# Interface substitutions in a nanobody against a Myxococcales protein

The starting design is a 123-residue nanobody (VHH), modelled against a mostly helical surface of a carboxymuconolactone decarboxylase-like domain-containing protein from Myxococcales. Nothing was measured: all structures and outcomes are computational predictions.

Target sequence: MSRISIPTADTAPAATRPVLQTLQRKLGRVPNLYATIGHSPGALQSMLAWEEALSRSRTISRREREQLNLHVSELNGCGYCISAHSAIGKSLGLSEQDIEAARVGAGANARENAILALARRVVRTGGHGAGGELVRAREAGLSEAEVVDVIAAVSLRSFTNAVAVIAQTELDWPKAPALPEA

Starting design: QVQLVESGGGVVQPGRSLRLSCAASGFTLSNYQVGWYRQAPGKQRELVASIAIFDGTTNYADSVKGRFTISRDNSKNTMYLQMNSLKPEDTAVYYCARDSDWRVLLDDEPDYWGQGTQVTVSS

A model of the two together, with the target as the first chain:
């Protein structure tokens, strides 16, 4: 049972209902977390607009966004989001090994590792002490726009992580496997 | 470049069947929400059927439920619309379309359209 209710067609604010209908059509379901955020139409619409803007900017790739999403969700202890982004990652072609690596903050190359290291810094300290991560990102070829978009993506994911953790949102995705011990 | 090419339209009698094909190139079909739309003369273009991204759930307009089946063959990067028990009301130009990235939810306009294929159901 979620600590923040999951709105239905009867209980959702009027401004949220068309968004939920679009989610049902496009995704095949309304994710419990998005419905929960929809208690506040402004929060839901703003979050989705931000997702849209970041996806259109073409700074970091879909693969890199999901790696970031997985790592941030692991760091924030959001089981719901780990499971959701594992499913999303698989739909984009990430292997089980890619997903496991991303969850522990490991990418396949210097650029991916730099992105994940910067993301981890933002989660851990809010950005304090990031000089090394910034140097690493620049050496890996990240532009100023890419650095800012990494920071933005962390903030956006941390928002959804916090909602899911506080609400104890009921899982409606395939449950992500436990990480290997060694 | 992104291309969507429809085929399989034609003139058929009521009660008969047609199968439309949509060959996609320049992108991987399974990474996008995709669907079939139709536009009858003097009417607005309407969604006929779609395939959801994550779980493959199919969605249909009420007017075609039980008669039409959308499917895809990922190995051929091709989407299909099986249209059974055709009625004169199904007469329209049929388009396949690709939606934007799934994270683009507030702008619910397809970003690519095929040229369309005519389906005419008459006796």
């Amino acid at each position: 049972m979620s600590r923040i209710s999951i709105p239905t067609a009867d209980t959702a604010p009027a401004a949220t209902r068309p968004v939920l209908q679009t989610l049902q059509r496009k995704l095949g379901r309304v994710p419990n977390l998005y419905a929960t955020i929809g208690h506040s139409p402004g929060a839901l619409q703003s979050m989705l607009a931000w997702e849209e803007a970041l996806s259109r900017s073409r700074t970091i790739s879909r693969r890199e966004r999901e790696q970031l999403n997985l790592h941030v969700s692991e760091l924030n202890g959001c089981g719901y989001c780990i499971s959701a982004h594992s499913a999303i990652g698989k739909s984009l072609g990430l292997s089980e090994q890619d997903i496991e690596a991303a969850r522990v903050g490991a990418g396949a190359n210097a650029r991916e590792n730099a992105i994940l290291a910067l993301a981890r810094r933002v989660v851990r300290t809010g950005g304090h002490g990031a000089g090394g991560e910034l140097v690493r990102a620049r050496e890996a070829g990240l532009s100023e726009a890419e650095v800012v978009d990494v920071i933005a993506a962390v903030s956006l994911r941390s928002f959804t992580n916090a909602v899911a953790v506080i609400a104890q949102t009921e899982l409606d995705w395939p449950k992500a496997p436990a990480l290997p011990e060694a | 470049q992104v291309q969507l090419v429809e085929s399989g339209g034609g003139v058929v009698q009521p009660g008969r069947s047609l199968r439309l094909s949509c060959a996609a190139s320049g992108f991987t079909l399974s990474n996008y929400q995709v669907g079939w739309y139709r536009q009858a003369p003097g009417k607005q273009r309407e969604l006929v059927a779609s395939i959801a991204i994550f779980d493959g759930t199919t969605n249909y307009a009420d007017s075609v439920k039980g008669r039409f089946t959308i499917s895809r063959d990922n190995s051929k990067n091709t989407m299909y619309l099986q249209m059974n028990s055709l009625k004169p009301e199904d007469t329209a130009v049929y388009y396949c379309a690709r939606d934007s990235d799934w994270r683009v939810l507030l702008d619910d306009e397809p970003d690519y359209w095929g040229q369309g294929t005519q389906v005419t159901v008459s006796s």

Numbering is sequential along each chain, and residues belong to the nanobody unless assigned to the target. In CDR2, I53 forms a backbone hydrogen bond with target K26, and F54 lies against target L27, I88, S91 and W173. CDR3 contributes nonpolar contacts through W102, L105 and L106, while its aspartates pair with target R25, K26, R56 and R62. Each design is made from, and compared with, the best so far, called the reference.

## 1. F54S

F54S is predicted to impair binding. Serine is too small and polar to reproduce the ring's contacts with target L27, I88, S91 and W173, which may be why the nanobody is no longer placed reliably.

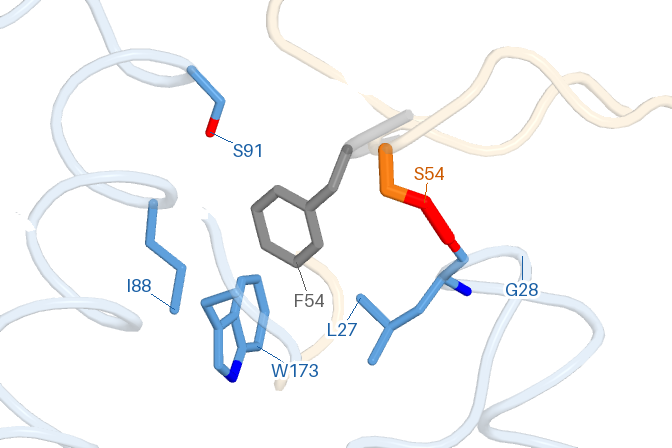
F54S near target L27, I88, S91 and W173, with the old side chain gray, the new one orange and target residues blue. Dashes in these pictures mark polar contacts in a single prediction; the discussion ignores those that don't recur across predictions.

## 2. L105I

With L105I, the modelled interaction gets stronger, and this design becomes the reference. The CDR3 side chain still meets target L23 and L48 but trades target K26 for T22, while neighboring L106 picks up target Q45. Both isomers are hydrophobic, so the gain probably reflects a better fit against these helices.

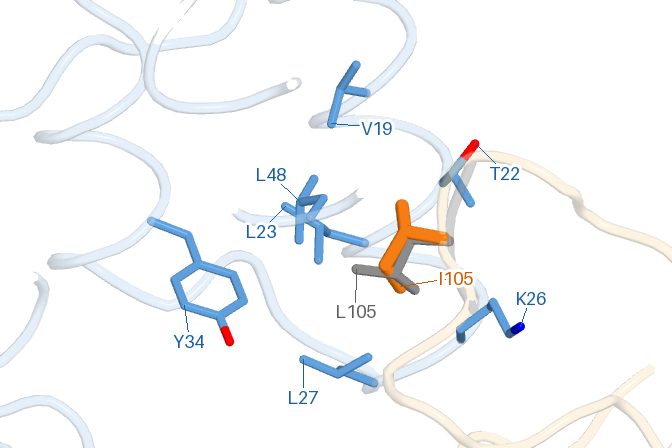
L105I among target T22, L23, K26 and L48.

## 3. I53T/N59P

The CDR2 pair I53T/N59P is predicted to be strongly deleterious. In the reference, I53 hydrogen-bonds to the target K26 backbone and touches target L27, while N59 rests on target R25. The variant has no dependable placement. Threonine offers less nonpolar surface and proline may distort the strand, but their effects cannot be separated.

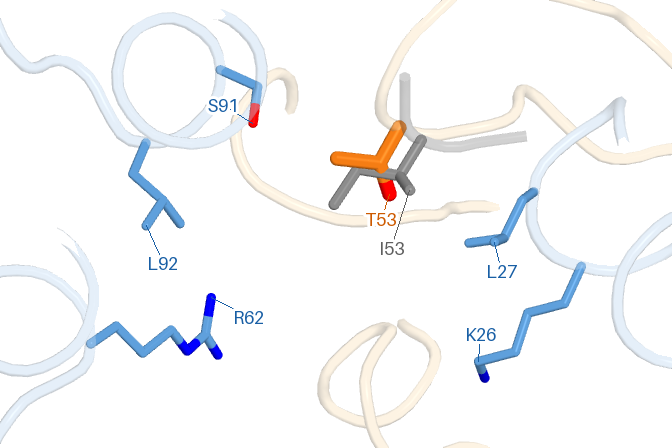
I53T beside target K26, L27, S91 and L92.

## 4. D55A/V104T

The D55A/V104T design is expected to be a weaker binder. In CDR2, A55 gives up a salt bridge to target R29 and only grazes target L27 and G28. In CDR3, T104 still meets target E52 but loses target R56 and the backbone hydrogen bond to target K26. The losses apparently outweigh gains elsewhere, including a backbone bond from F54 to target L27.

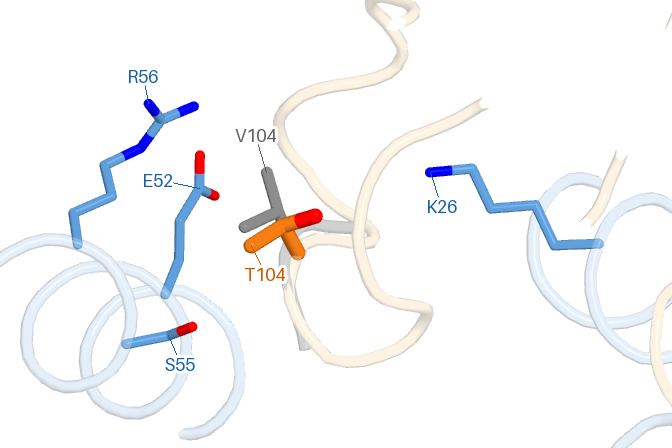
V104T with target K26, E52, S55 and R56.

## 5. T57V

T57V is predicted to be neutral and is not kept. Replacing a hydroxyl with a methyl turns a marginal CDR2 contact with target G28 into closer packing, seemingly too small a change to matter alone.

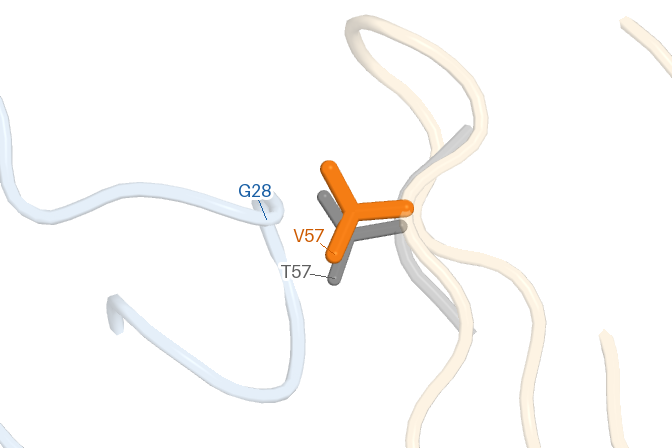
T57V next to target G28.

## 6. N31L

N31L leaves the modelled interaction about the same, and the reference stands. Leucine preserves this CDR1 position's contact with target L92, but its backbone hydrogen bond to target R62 disappears, as does the contact of N59 with target R25. Neither appears essential here.

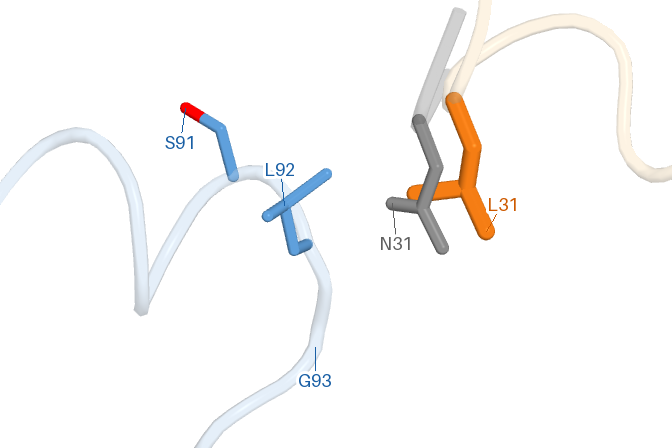
N31L near target S91, L92 and G93.

## 7. D55Y/D101H

D55Y/D101H is expected to hurt. It removes the carboxylates that link D55 to target R29 and, in CDR3, D101 to target R62, and the binding geometry becomes uncertain. Lost charge complementarity at either site is a plausible cause.

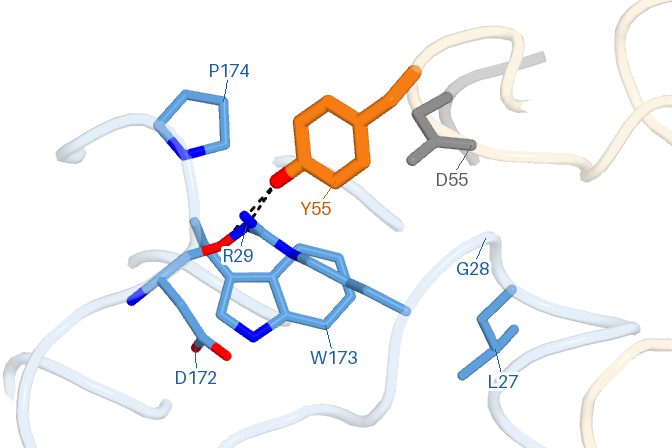
D55Y with target G28, R29 and W173.

## 8. A52D/T57N

After A52D/T57N, the modelled interaction gets much weaker. In the reference, A52 of CDR2 sits against target L27 and T57 skims target G28; the variant's contacts cannot be assigned. Burying a charge against leucine is probably costly, although N57 may contribute.

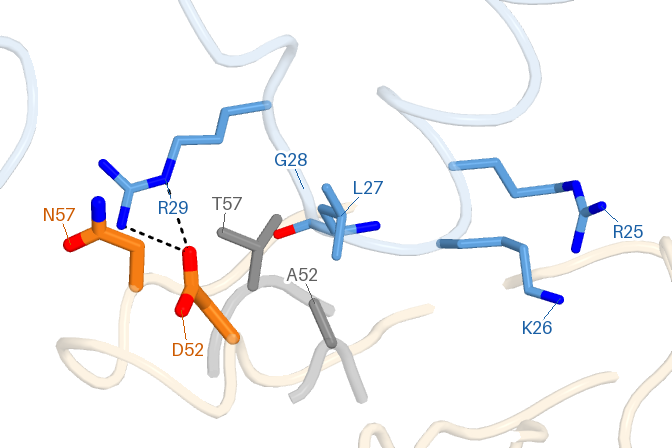
A52D/T57N alongside target residues R25 to R29.

## 9. V104W/D108R

V104W/D108R is predicted to impair binding severely, leaving no trustworthy arrangement of the complex. Tryptophan may be too bulky where V104 fits against target E52 and R56 and makes a backbone bond to target K26. Further along CDR3, arginine could turn the attraction between D108 and target R25 into repulsion.

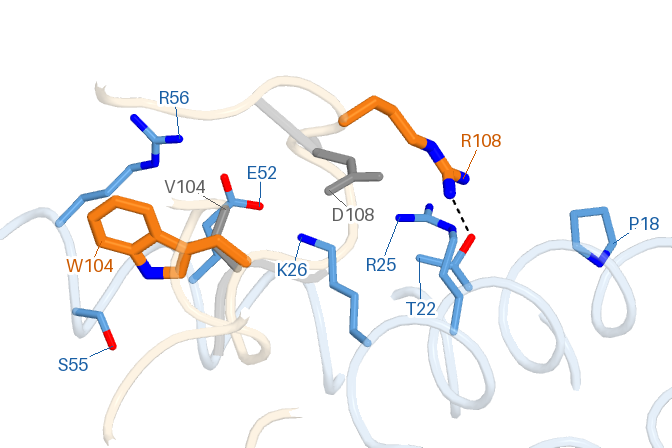
V104W/D108R near target R25, K26, E52 and R56.

## 10. D99L/D101S

The design carrying D99L/D101S is expected to be a far weaker binder. D99 and D101 form salt bridges with target K26 and R62, respectively, which neither replacement can do. No reliable complex emerges, consistent with CDR3 needing negative charge opposite these basic residues.

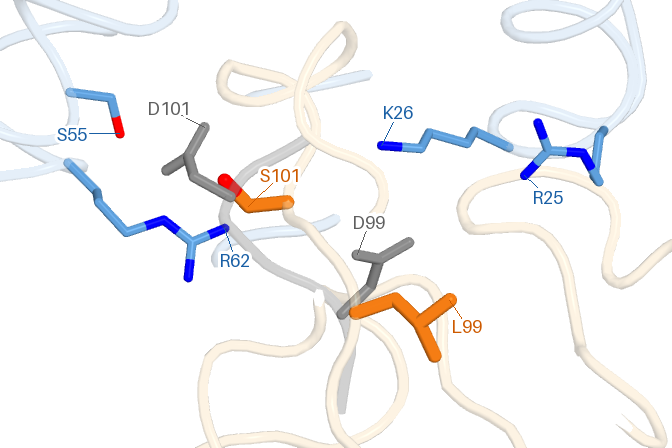
D99L/D101S with target R25, K26, S55 and R62.

## 11. D107R

D107R is expected neither to help nor to hurt, and is not retained. In CDR3, D107 pairs with target R56 but lies near the like-charged target E52. Arginine reverses the arrangement, pairing with the glutamate while approaching the arginine, so the effects plausibly cancel.

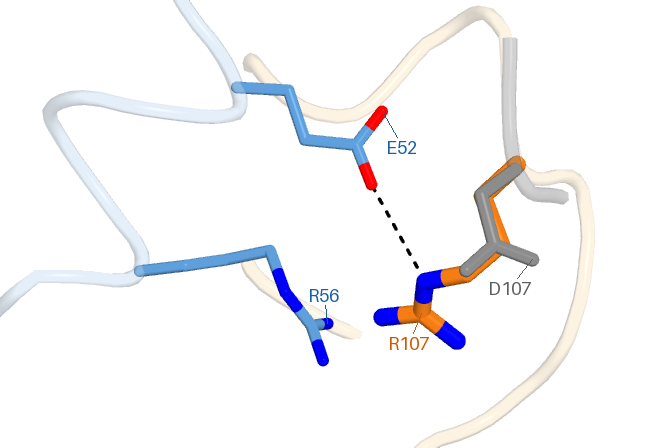
D107R beside target E52 and R56.

## 12. A52F/N59Y

A52F/N59Y is predicted to be highly deleterious. Aromatic rings replace smaller side chains that already touch target L27 and R25, respectively. Crowding could push CDR2 away from the target, although the variant's position is too uncertain to confirm this.

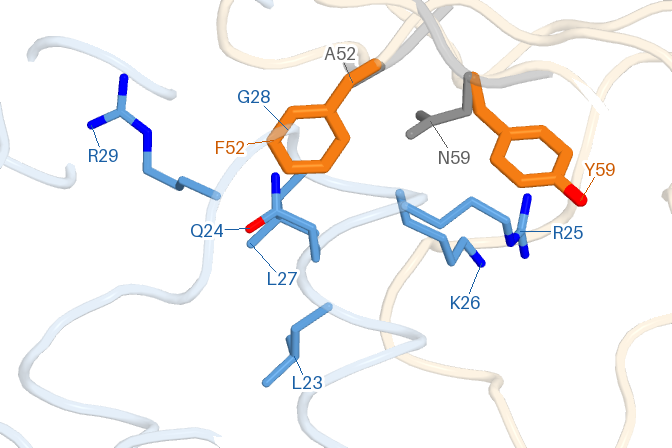
A52F/N59Y laid onto the reference pose, near target residues L23 to R29.

## 13. D101L/R103S

D101L/R103S is expected to hurt considerably, and the nanobody has no well-defined placement. Removing R103 should ease repulsion between CDR3 and target R62 and R65, but may sacrifice packing against target E51 and S55. Leucine also cannot form the salt bridge from D101 to target R62, a likely part of the penalty.

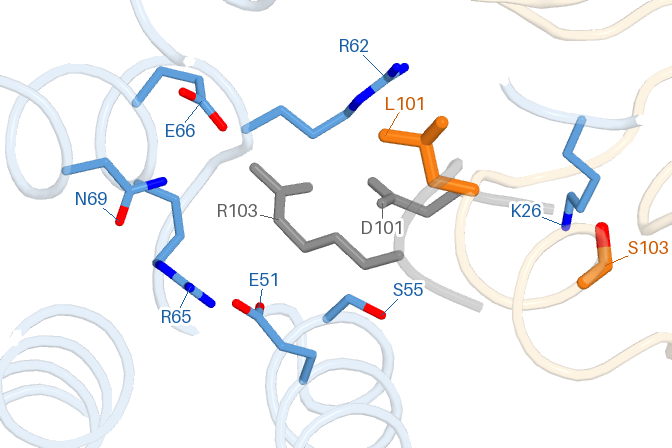
D101L/R103S laid onto the reference pose, with target E51, S55, R62 and R65.

## 14. I53L/T57V

The I53L/T57V design is expected to be a much stronger binder and becomes the reference. L53 keeps the backbone bond to target K26 and the contact with target L27. V57 settles against target G28 as D55 leaves it, and F54 gains a backbone hydrogen bond to target L27. Because T57V alone is neutral, the gain probably depends on I53L, by itself or together with V57. Better seating of CDR2 is plausible, though the modest contact changes do not fully explain so large an effect.

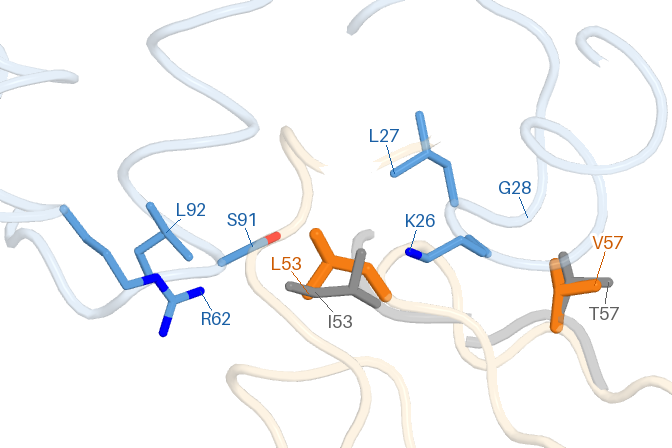
I53L/T57V with target K26, L27, G28 and S91.

## 15. F54R/D101L

F54R/D101L makes the modelled interaction far weaker, with no credible docking arrangement. Arginine brings charge to the largely nonpolar site around target L27, I88 and W173, while leucine removes the pairing with target R62. Either mismatch could account for the decline.

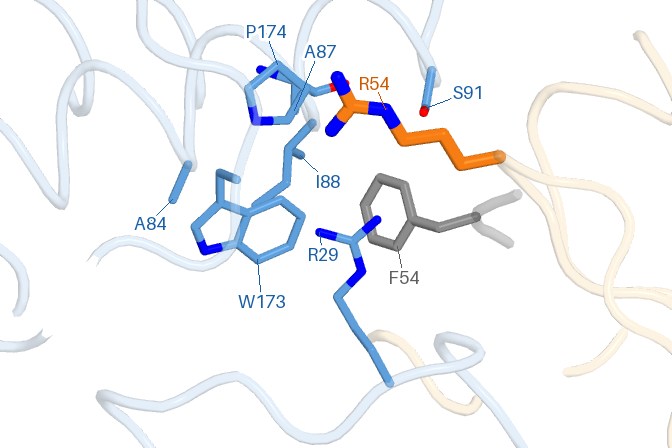
F54R laid onto the reference pose, near target A87, I88, S91 and W173.

## 16. Q33I/R103M

Q33I/R103M is predicted to improve binding, and both substitutions enter the reference. In CDR1, I33 contacts target K26 as glutamine does. M103 preserves packing against target E51 and S55 without holding a positive charge near target R65. Elsewhere, F54 reaches target A87, S100 gains a backbone bond to target K26, and the D99 salt bridge moves from target K26 to R25. Reduced repulsion is a reasonable explanation, but neither substitution is tested alone.

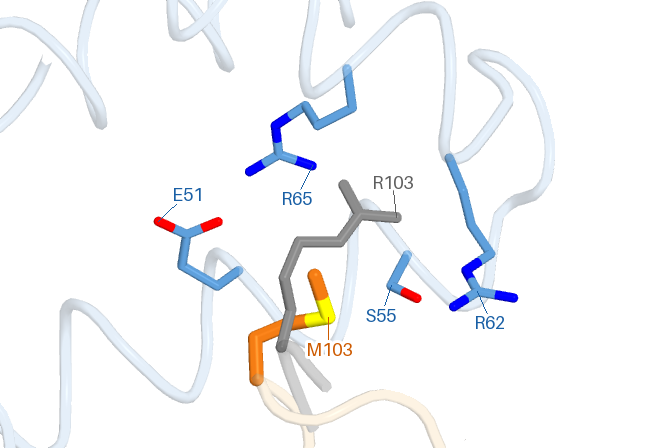
R103M beside target E51, S55, R62 and R65.

## 17. D107S

D107S is predicted to be neutral, so the reference is unchanged. Serine removes the like charge near target E52 and hydrogen-bonds to target E52 and R56. This may be offset by losing the D99 salt bridge to target R25 and the backbone bonds from S100 and D101 to target K26.

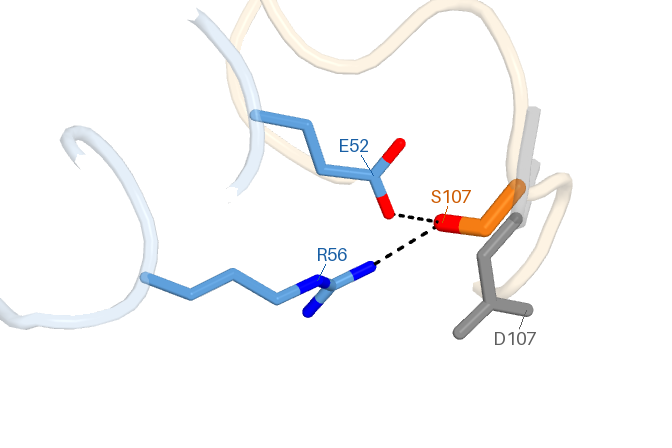
D107S with target E52 and R56.

## Best design and target preferences

The best design is design 16, which carries Q33I/I53L/T57V/R103M/L105I. It has a confidently modelled interface and is expected to be a much stronger binder than the start.

Final sequence: QVQLVESGGGVVQPGRSLRLSCAASGFTLSNYIVGWYRQAPGKQRELVASIALFDGVTNYADSVKGRFTISRDNSKNTMYLQMNSLKPEDTAVYYCARDSDWMVILDDEPDYWGQGTQVTVSS

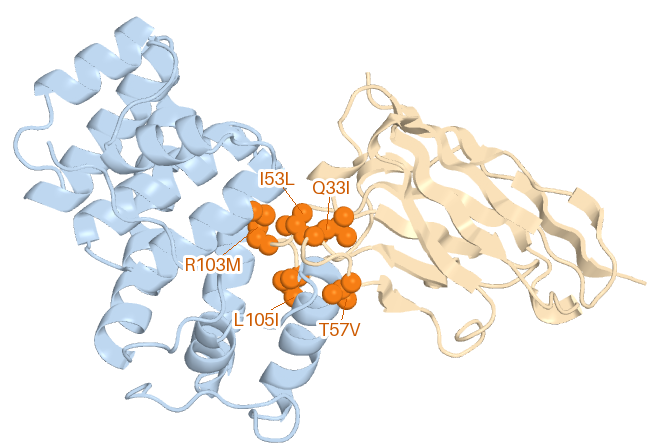
The final complex, with the target pale blue, the nanobody pale orange and side chains that differ from the start as orange spheres.

The predictions favor a CDR2 that lies closely along target K26 to G28, with backbone hydrogen bonds from L53 and F54, a small residue at 52, and leucine at 53 combined with valine at 57. They also favor well-fitted hydrophobic side chains: F54 against target L27, I88 and W173, and I105 against target V19, T22, L23 and L48. W102 adds nonpolar contact but is never varied.

Around this core, the preferred designs keep aspartates at 55, 99, 101 and 108, facing target R25, K26, R29 and R62, with valine at 104, isoleucine at 33 and uncharged methionine at 103. These preferences come from paired substitutions, so individual contributions remain uncertain. Positions 31 and 107 tolerate the replacements tried. The predictions disfavor polar or charged residues at 54, bulk or charge at 52, and combinations that strip away the acidic partners of the target's basic rim.